Designing a minibinder for the Obg domain of the GTPase Obg

An exposed beta strand poses an awkward chemical problem. Its backbone offers hydrogen bonds, but water already satisfies them, and a partner must also accommodate the charged and greasy side chains nearby. Such a site, on the Obg domain of the GTPase Obg from Ralstonia pickettii, was the target for an 83-residue minibinder.

The target sequence was: MKFIDEARIEVIAGDGGNGSASMRREKFVPFGGPDGGDGGRGGSVWAVADRNINTLIDYRFAKKHLARNGENGRGADCYGAAGDDITLRMPVGTAIYDADTEELIADLTIDGQRLCLAQGGEGGWGNIHFKSSTNRAPRQKTDGKAGERRNLRLELKVL

The starting binder was: DEVAALKRAADVLWRKAREEADEHGYVASDHLTVLVEDEDFDYSRITPDSEVDVTLEEDGDEALVRLVVGGLRVVVPARRARQ

Computed backbone of the complex, before any changes:
Amino acid sequence: MKFIDEARIEVIAGDGGNGSASMRREKFVPFGGPDGGDGGRGGSVWAVADRNINTLIDYRFAKKHLARNGENGRGADCYGAAGDDITLRMPVGTAIYDADTEELIADLTIDGQRLCLAQGGEGGWGNIHFKSSTNRAPRQKTDGKAGERRNLRLELKVL
Amino acid sequence: DEVAALKRAADVLWRKAREEADEHGYVASDHLTVLVEDEDFDYSRITPDSEVDVTLEEDGDEALVRLVVGGLRVVVPARRARQ
């Protein structure tokens, strides 16, 4: 008699924060140059095989798992904080499928094996990155990138 | 779109969870988990001014912040702040 433990979850990585387009303000200096910091990276979602876990039951009830966005950059060379990665612990022997395409993404066969399920978005660049000899007061910045979002089907055959 | 609304709502809920954890000497994690979600739940209705039922369940150095708003129930793990 076979027993298959199965769960469907959604994993949502964080977006990157936006870069800042600020200008330094200093007493008696009418033009202080760019000081906008970068946005932080969004948090990624990881799977880790754990020999001490032997069922997917928790994932049947915990349907969506979200990591934090990175924070926006600010003036005064202040970079936005990255969002922390999160880790979803699963039994050794868990197969992970893309639930939308049914493609096998990974098979967690080794205790401690790690896999990135959804990558956090890159932070945007602050205007300090665009300073040059021909553009000493850049107003450019970039926005953070979206993090990945995936629907997953987890499968563990228990004998 | 729905993803943008979800992420904005999650940010609101996480900030409320962090505030509750901080008041009790815990540090909220960056992991938000949805336990219950009504069919067609509208995440755009969650704003910083929304009434959210926030509770903290302590278990020694670990805690779980529970947030309930309408047909949505989420949790954020937390750990006791160390000096």

Every structure and every effect on binding here came from computation, not experiment.

In the starting model, the binder's second strand paired through Leu32 and Val34 with the backbone of target Lys63, Lys64 and Leu66, while its first helix lay against target Asp15, Leu66 and Arg68. Each mutant was made from, and compared with, the best design so far, called the reference.

The first mutant, V3L with H31P and L35V, scored far below the start. Binder His31, in the loop before the pairing strand, had hydrogen-bonded to target His65 and rested against Ile86; proline kept only the Ile86 contact. Binder Val35 lost leucine's contact with target Ala62, while Leu3 still touched target Arg149. Several helix contacts also vanished, so no one mutation could be blamed.

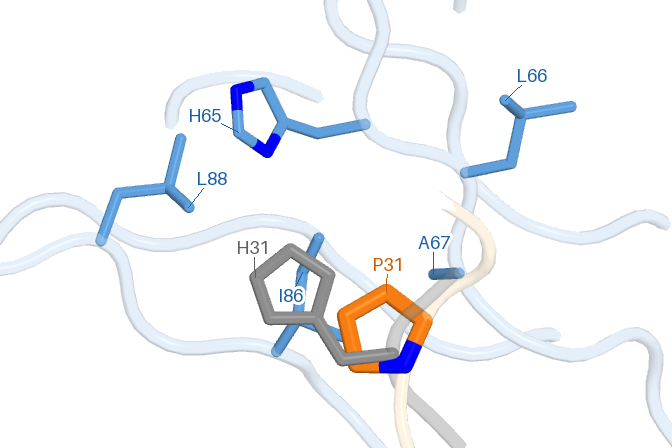
H31P beside target His65, Leu66 and Ile86, with the old side chain gray, the new one orange and target residues blue. Each close-up shows one of several predicted models, with close polar atoms joined by dashes; a bond that most other predictions lack is treated as absent in the text.

E2D, V3T and V36D together scored above the start and became the reference. Near the binder's amino terminus, Asp2 formed a new salt bridge with target Arg149, and Thr3 added a hydrogen bond where valine had merely touched that arginine. Binder Asp36, like the valine before it, made no lasting contact. Polar partners for the arginine plausibly explained the gain.

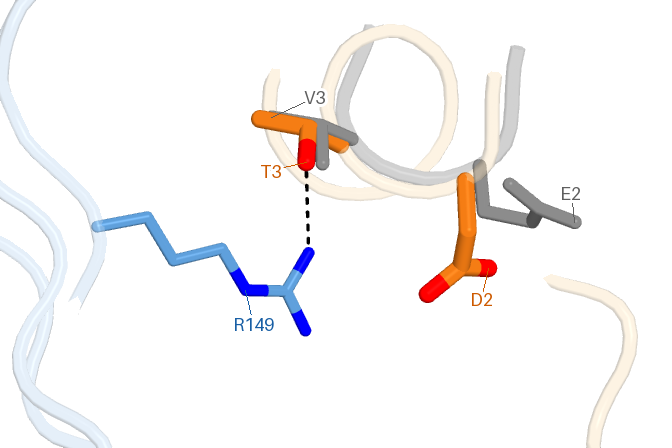
V3T and E2D beside target Arg149.

The pair T3Q and V34W scored below the reference. Binder Gln3 preserved the hydrogen bond to target Arg149, and Trp34 kept the strand pairing while reaching target Leu66. However, binder Leu6 lost that same leucine, and Asp2 and Leu35 lost their partners too. The bulky indole may have displaced useful contacts.

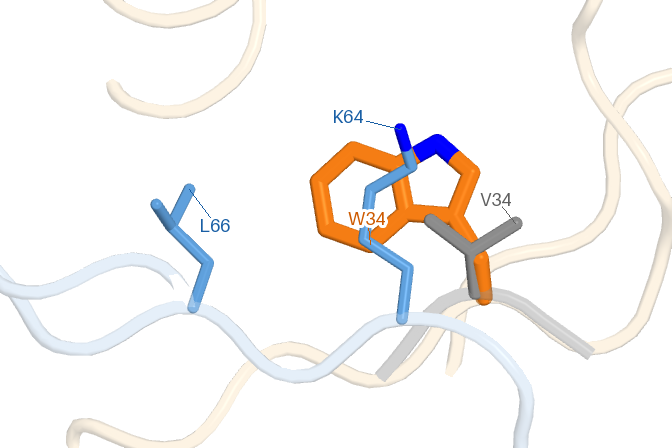
V34W beside target Lys64 and Leu66.

L6D with T33Q scored above the reference and was carried forward. On the binder's helix, position 6 traded hydrophobic contact with target Ile12 and Leu66 for a salt bridge to Arg149, taking over from binder Asp2. On the strand, the longer Gln33 reached target His65 as well as Ala62. This comparison alone could not divide the credit.

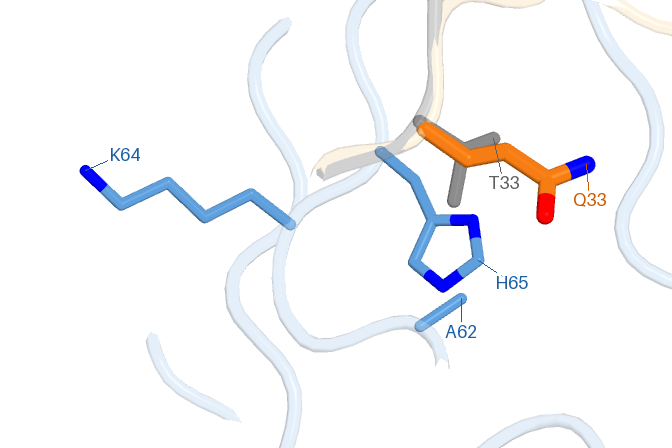
T33Q beside target Ala62, Lys64 and His65.

Combining A10L, D30Y and H31Y gave a mutant that scored far below the reference and could not be placed reliably on the target. Binder Ala10 had only grazed target Leu66, while Asp30 had lain against target Arg68 and Asp84, and His31 against His65 and Ile86. Three larger side chains may simply not have fitted.

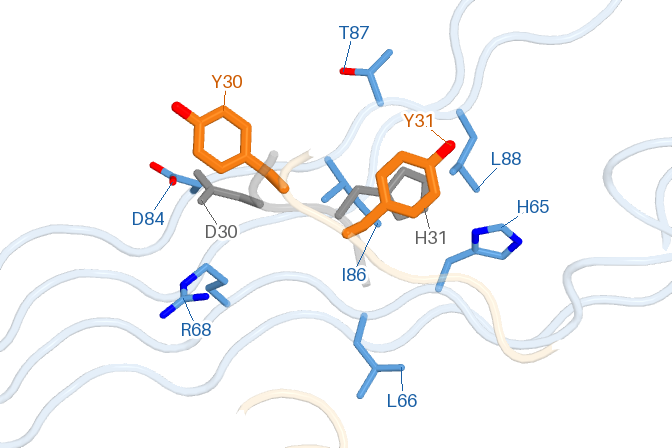
H31Y and D30Y with target His65, Arg68, Asp84 and Ile86.

W14E alone scored below the reference. The tryptophan on the binder's helix had leaned on target Arg68, whereas glutamate hardly reached it, and binder Asp11 lost its salt bridge to that arginine. Placing an acid near a base did not guarantee an ion pair.

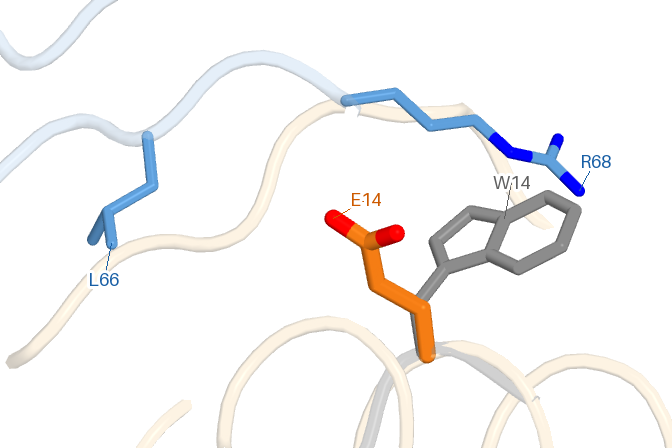
W14E beside target Leu66 and Arg68.

The mutant carrying D30Y, H31V and L35I scored far below the reference, with no dependable binding geometry. Valine could not supply the side-chain hydrogen bond from binder His31 to target His65, a loss that might have mattered. But the residues facing target Arg68 and Ala62 had changed too, leaving the cause open.

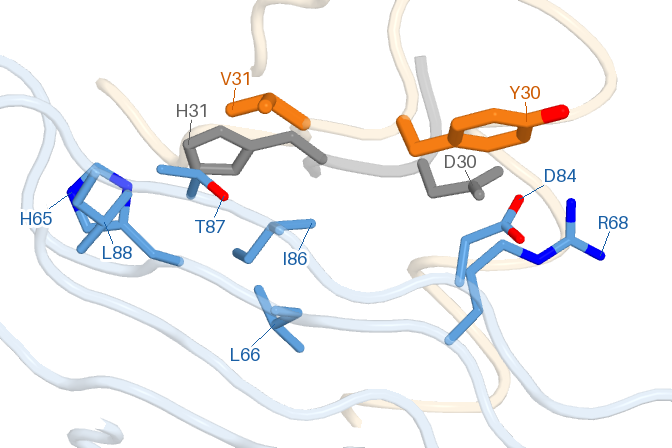
D30Y and H31V with target His65, Arg68, Asp84 and Ile86.

W14S scored above the reference and replaced it. Serine gave up the contact with target Arg68 and made no steady one of its own. Meanwhile binder Ala10 settled against target Leu66, and binder Arg15 no longer sat near the like-charged Arg68. Glutamate had also relieved that repulsion, so the likelier explanation was that a small, neutral residue let the helix seat better.

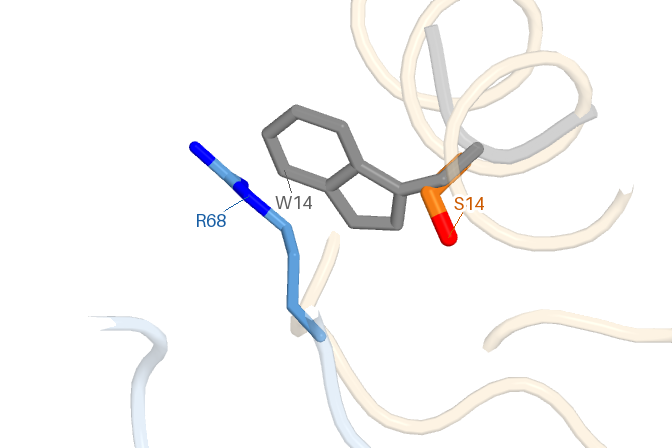
W14S beside target Arg68.

A9V, S14W and Q33T together scored far below the new reference, and no trustworthy complex emerged. Neither Ala9 nor Ser14 on the binder's helix had held a steady contact, whereas Gln33 had touched target Ala62 and His65. That made the glutamine a suspect, though this mutant did not isolate it.

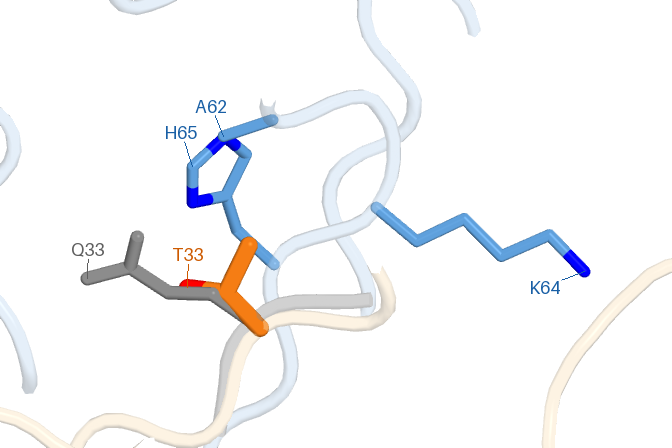
Q33T with target Ala62, Lys64 and His65.

Q33K scored level with the reference and was not kept. Lysine lay against target Ala62 and His65 just as glutamine had, suggesting that reach mattered more at this strand position than the amide or the charge at the tip.

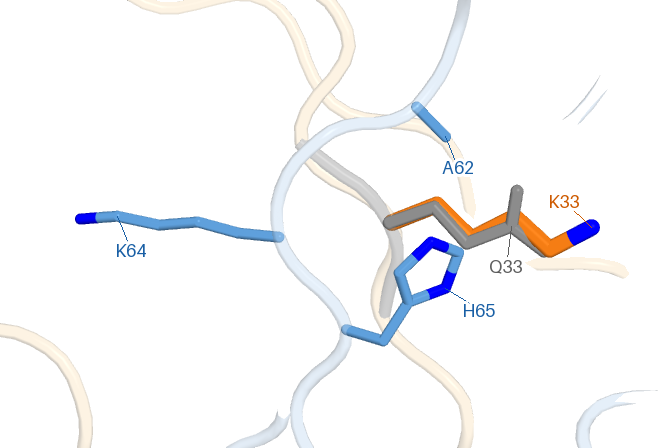
Q33K beside target Ala62, Lys64 and His65.

With D6L, K7F and A81R, the design scored far below the reference. Binder Lys7 had formed a salt bridge with target Asp15 and hydrogen bonds to the backbone of Ala13 and Gly147. Phenylalanine touched target Ile12, Gly14 and Asn69, but its ring could replace none of those bonds. Binder Leu6 exchanged the bridge to target Arg149 for contact with Leu66, and Arg81, in a loop, found no steady partner.

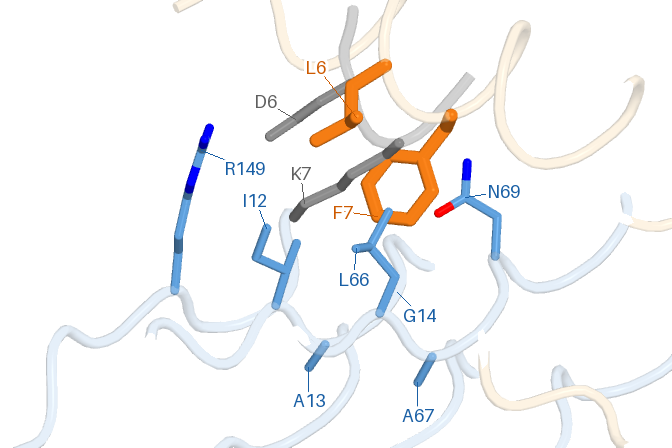
K7F and D6L among target Ile12, Gly14, Leu66, Asn69 and Arg149.

By itself, D6L scored only slightly below the reference. Leucine regained target Ile12 and Leu66, while binder Asp2 picked up the salt bridge to target Arg149, probably cushioning the loss. The much larger drop in the preceding mutant therefore pointed toward K7F.

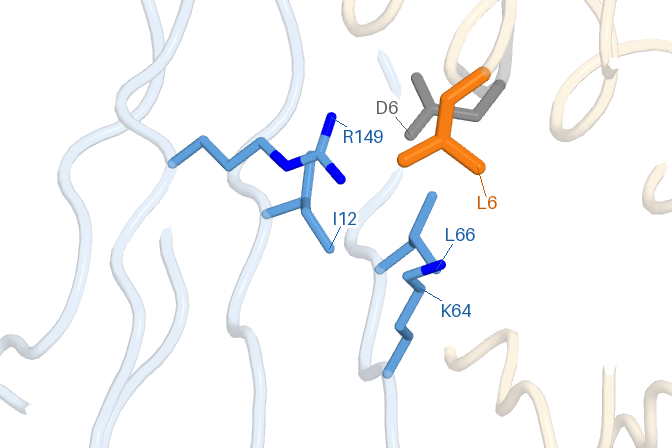
D6L among target Ile12, Lys64, Leu66 and Arg149.

S14W with V27E scored below the reference. Tryptophan returned to target Arg68, but binder Arg15 again approached that positive charge and Ala10 lost target Leu66. Position 27, on the binder's first strand, had no stable contact before or after, so the result looked like a reversal of the serine's benefit.

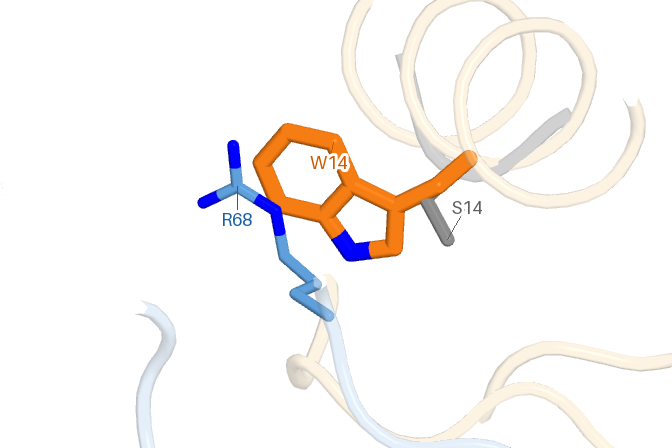
S14W beside target Arg68.

The single mutation Q33T scored far below the reference and left the binder's placement uncertain. Short, branched threonine presumably could not span target Ala62 and His65 as glutamine had. Yet earlier designs had docked with Thr33, so the missing contact did not explain the size of the fall.

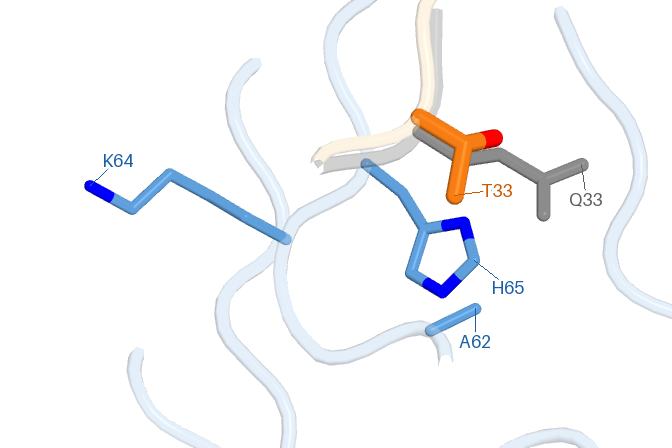
Q33T with target Ala62, Lys64 and His65.

Restoring three starting residues through D2E, D6L and Q33T scored below the reference. Binder Glu2 bridged to target Arg149, Leu6 covered target Ile12 and Leu66, and Thr33 touched only Ala62. Threonine cost less in this company than alone, which suggested that the design with Asp6 depended more heavily on a long side chain at position 33.

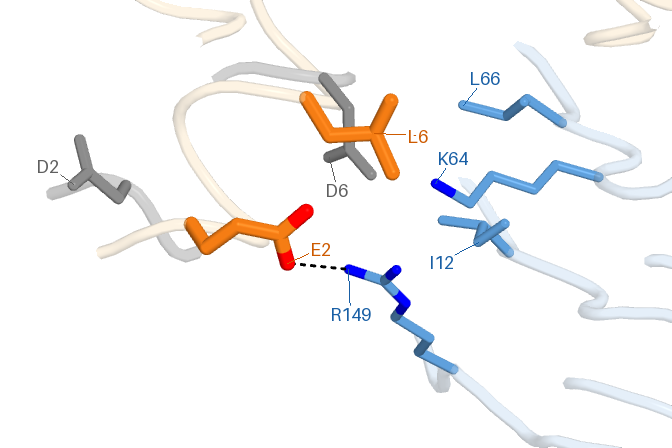
D6L and D2E among target Ile12, Leu66 and Arg149.

K7I, L32D and Q33L jointly scored far below the reference, without a credible docked arrangement. The mutations removed the polar bonds of binder Lys7, put a charge where Leu32 had met the greasy target Leu66, and replaced Gln33. Any of these could have contributed.

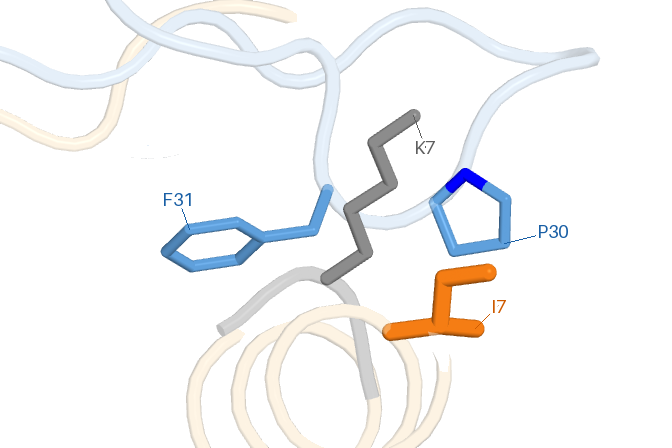
K7I, with the old binder laid onto the new pose, near target Pro30 and Phe31.

D6L with S14W scored about even with the reference, which stayed in place. Binder Leu6 contacted target Ile12 and Leu66, Trp14 lay on target Ala67 and Arg68, and Asp2 bridged to Arg149. Separate comparisons had favored Asp6 slightly and Ser14 plainly, so the effects did not add, and the contacts did not clearly show why.

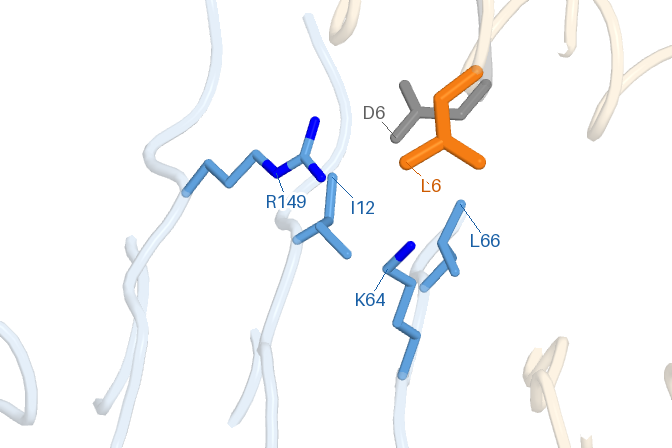
D6L among target Ile12, Lys64, Leu66 and Arg149.

The best design was thus the reference established by W14S, which also carried E2D, V3T, L6D, T33Q and V36D. It scored far above the start, with a confidently predicted interface.

Its sequence was: DDTAADKRAADVLSRKAREEADEHGYVASDHLQVLDEDEDFDYSRITPDSEVDVTLEEDGDEALVRLVVGGLRVVVPARRARQ

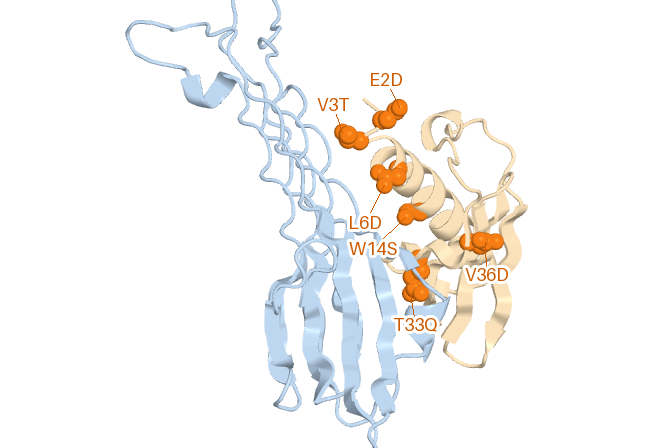
The final complex, with the target pale blue, the binder pale orange and side chains that differ from the start as orange spheres.

What the predictions favored was a binder strand paired through Leu32 and Val34 with target Lys63, Lys64 and Leu66, and a long side chain, glutamine or lysine, at position 33 to reach target His65. On the helix they favored Lys7 for target Asp15 and the neighboring backbone, an acid within reach of target Arg149, marginally better at position 6, and, alongside Asp6, a small neutral serine at position 14.

The changes to avoid, by the same predictions, were glutamate at binder position 14 and threonine at 33, especially with Asp6. Replacing His31, making position 7 hydrophobic, charging position 32 or adding aromatic bulk at 30 or 34 also looked unfavorable, although those mutations were only ever tried in combination with others.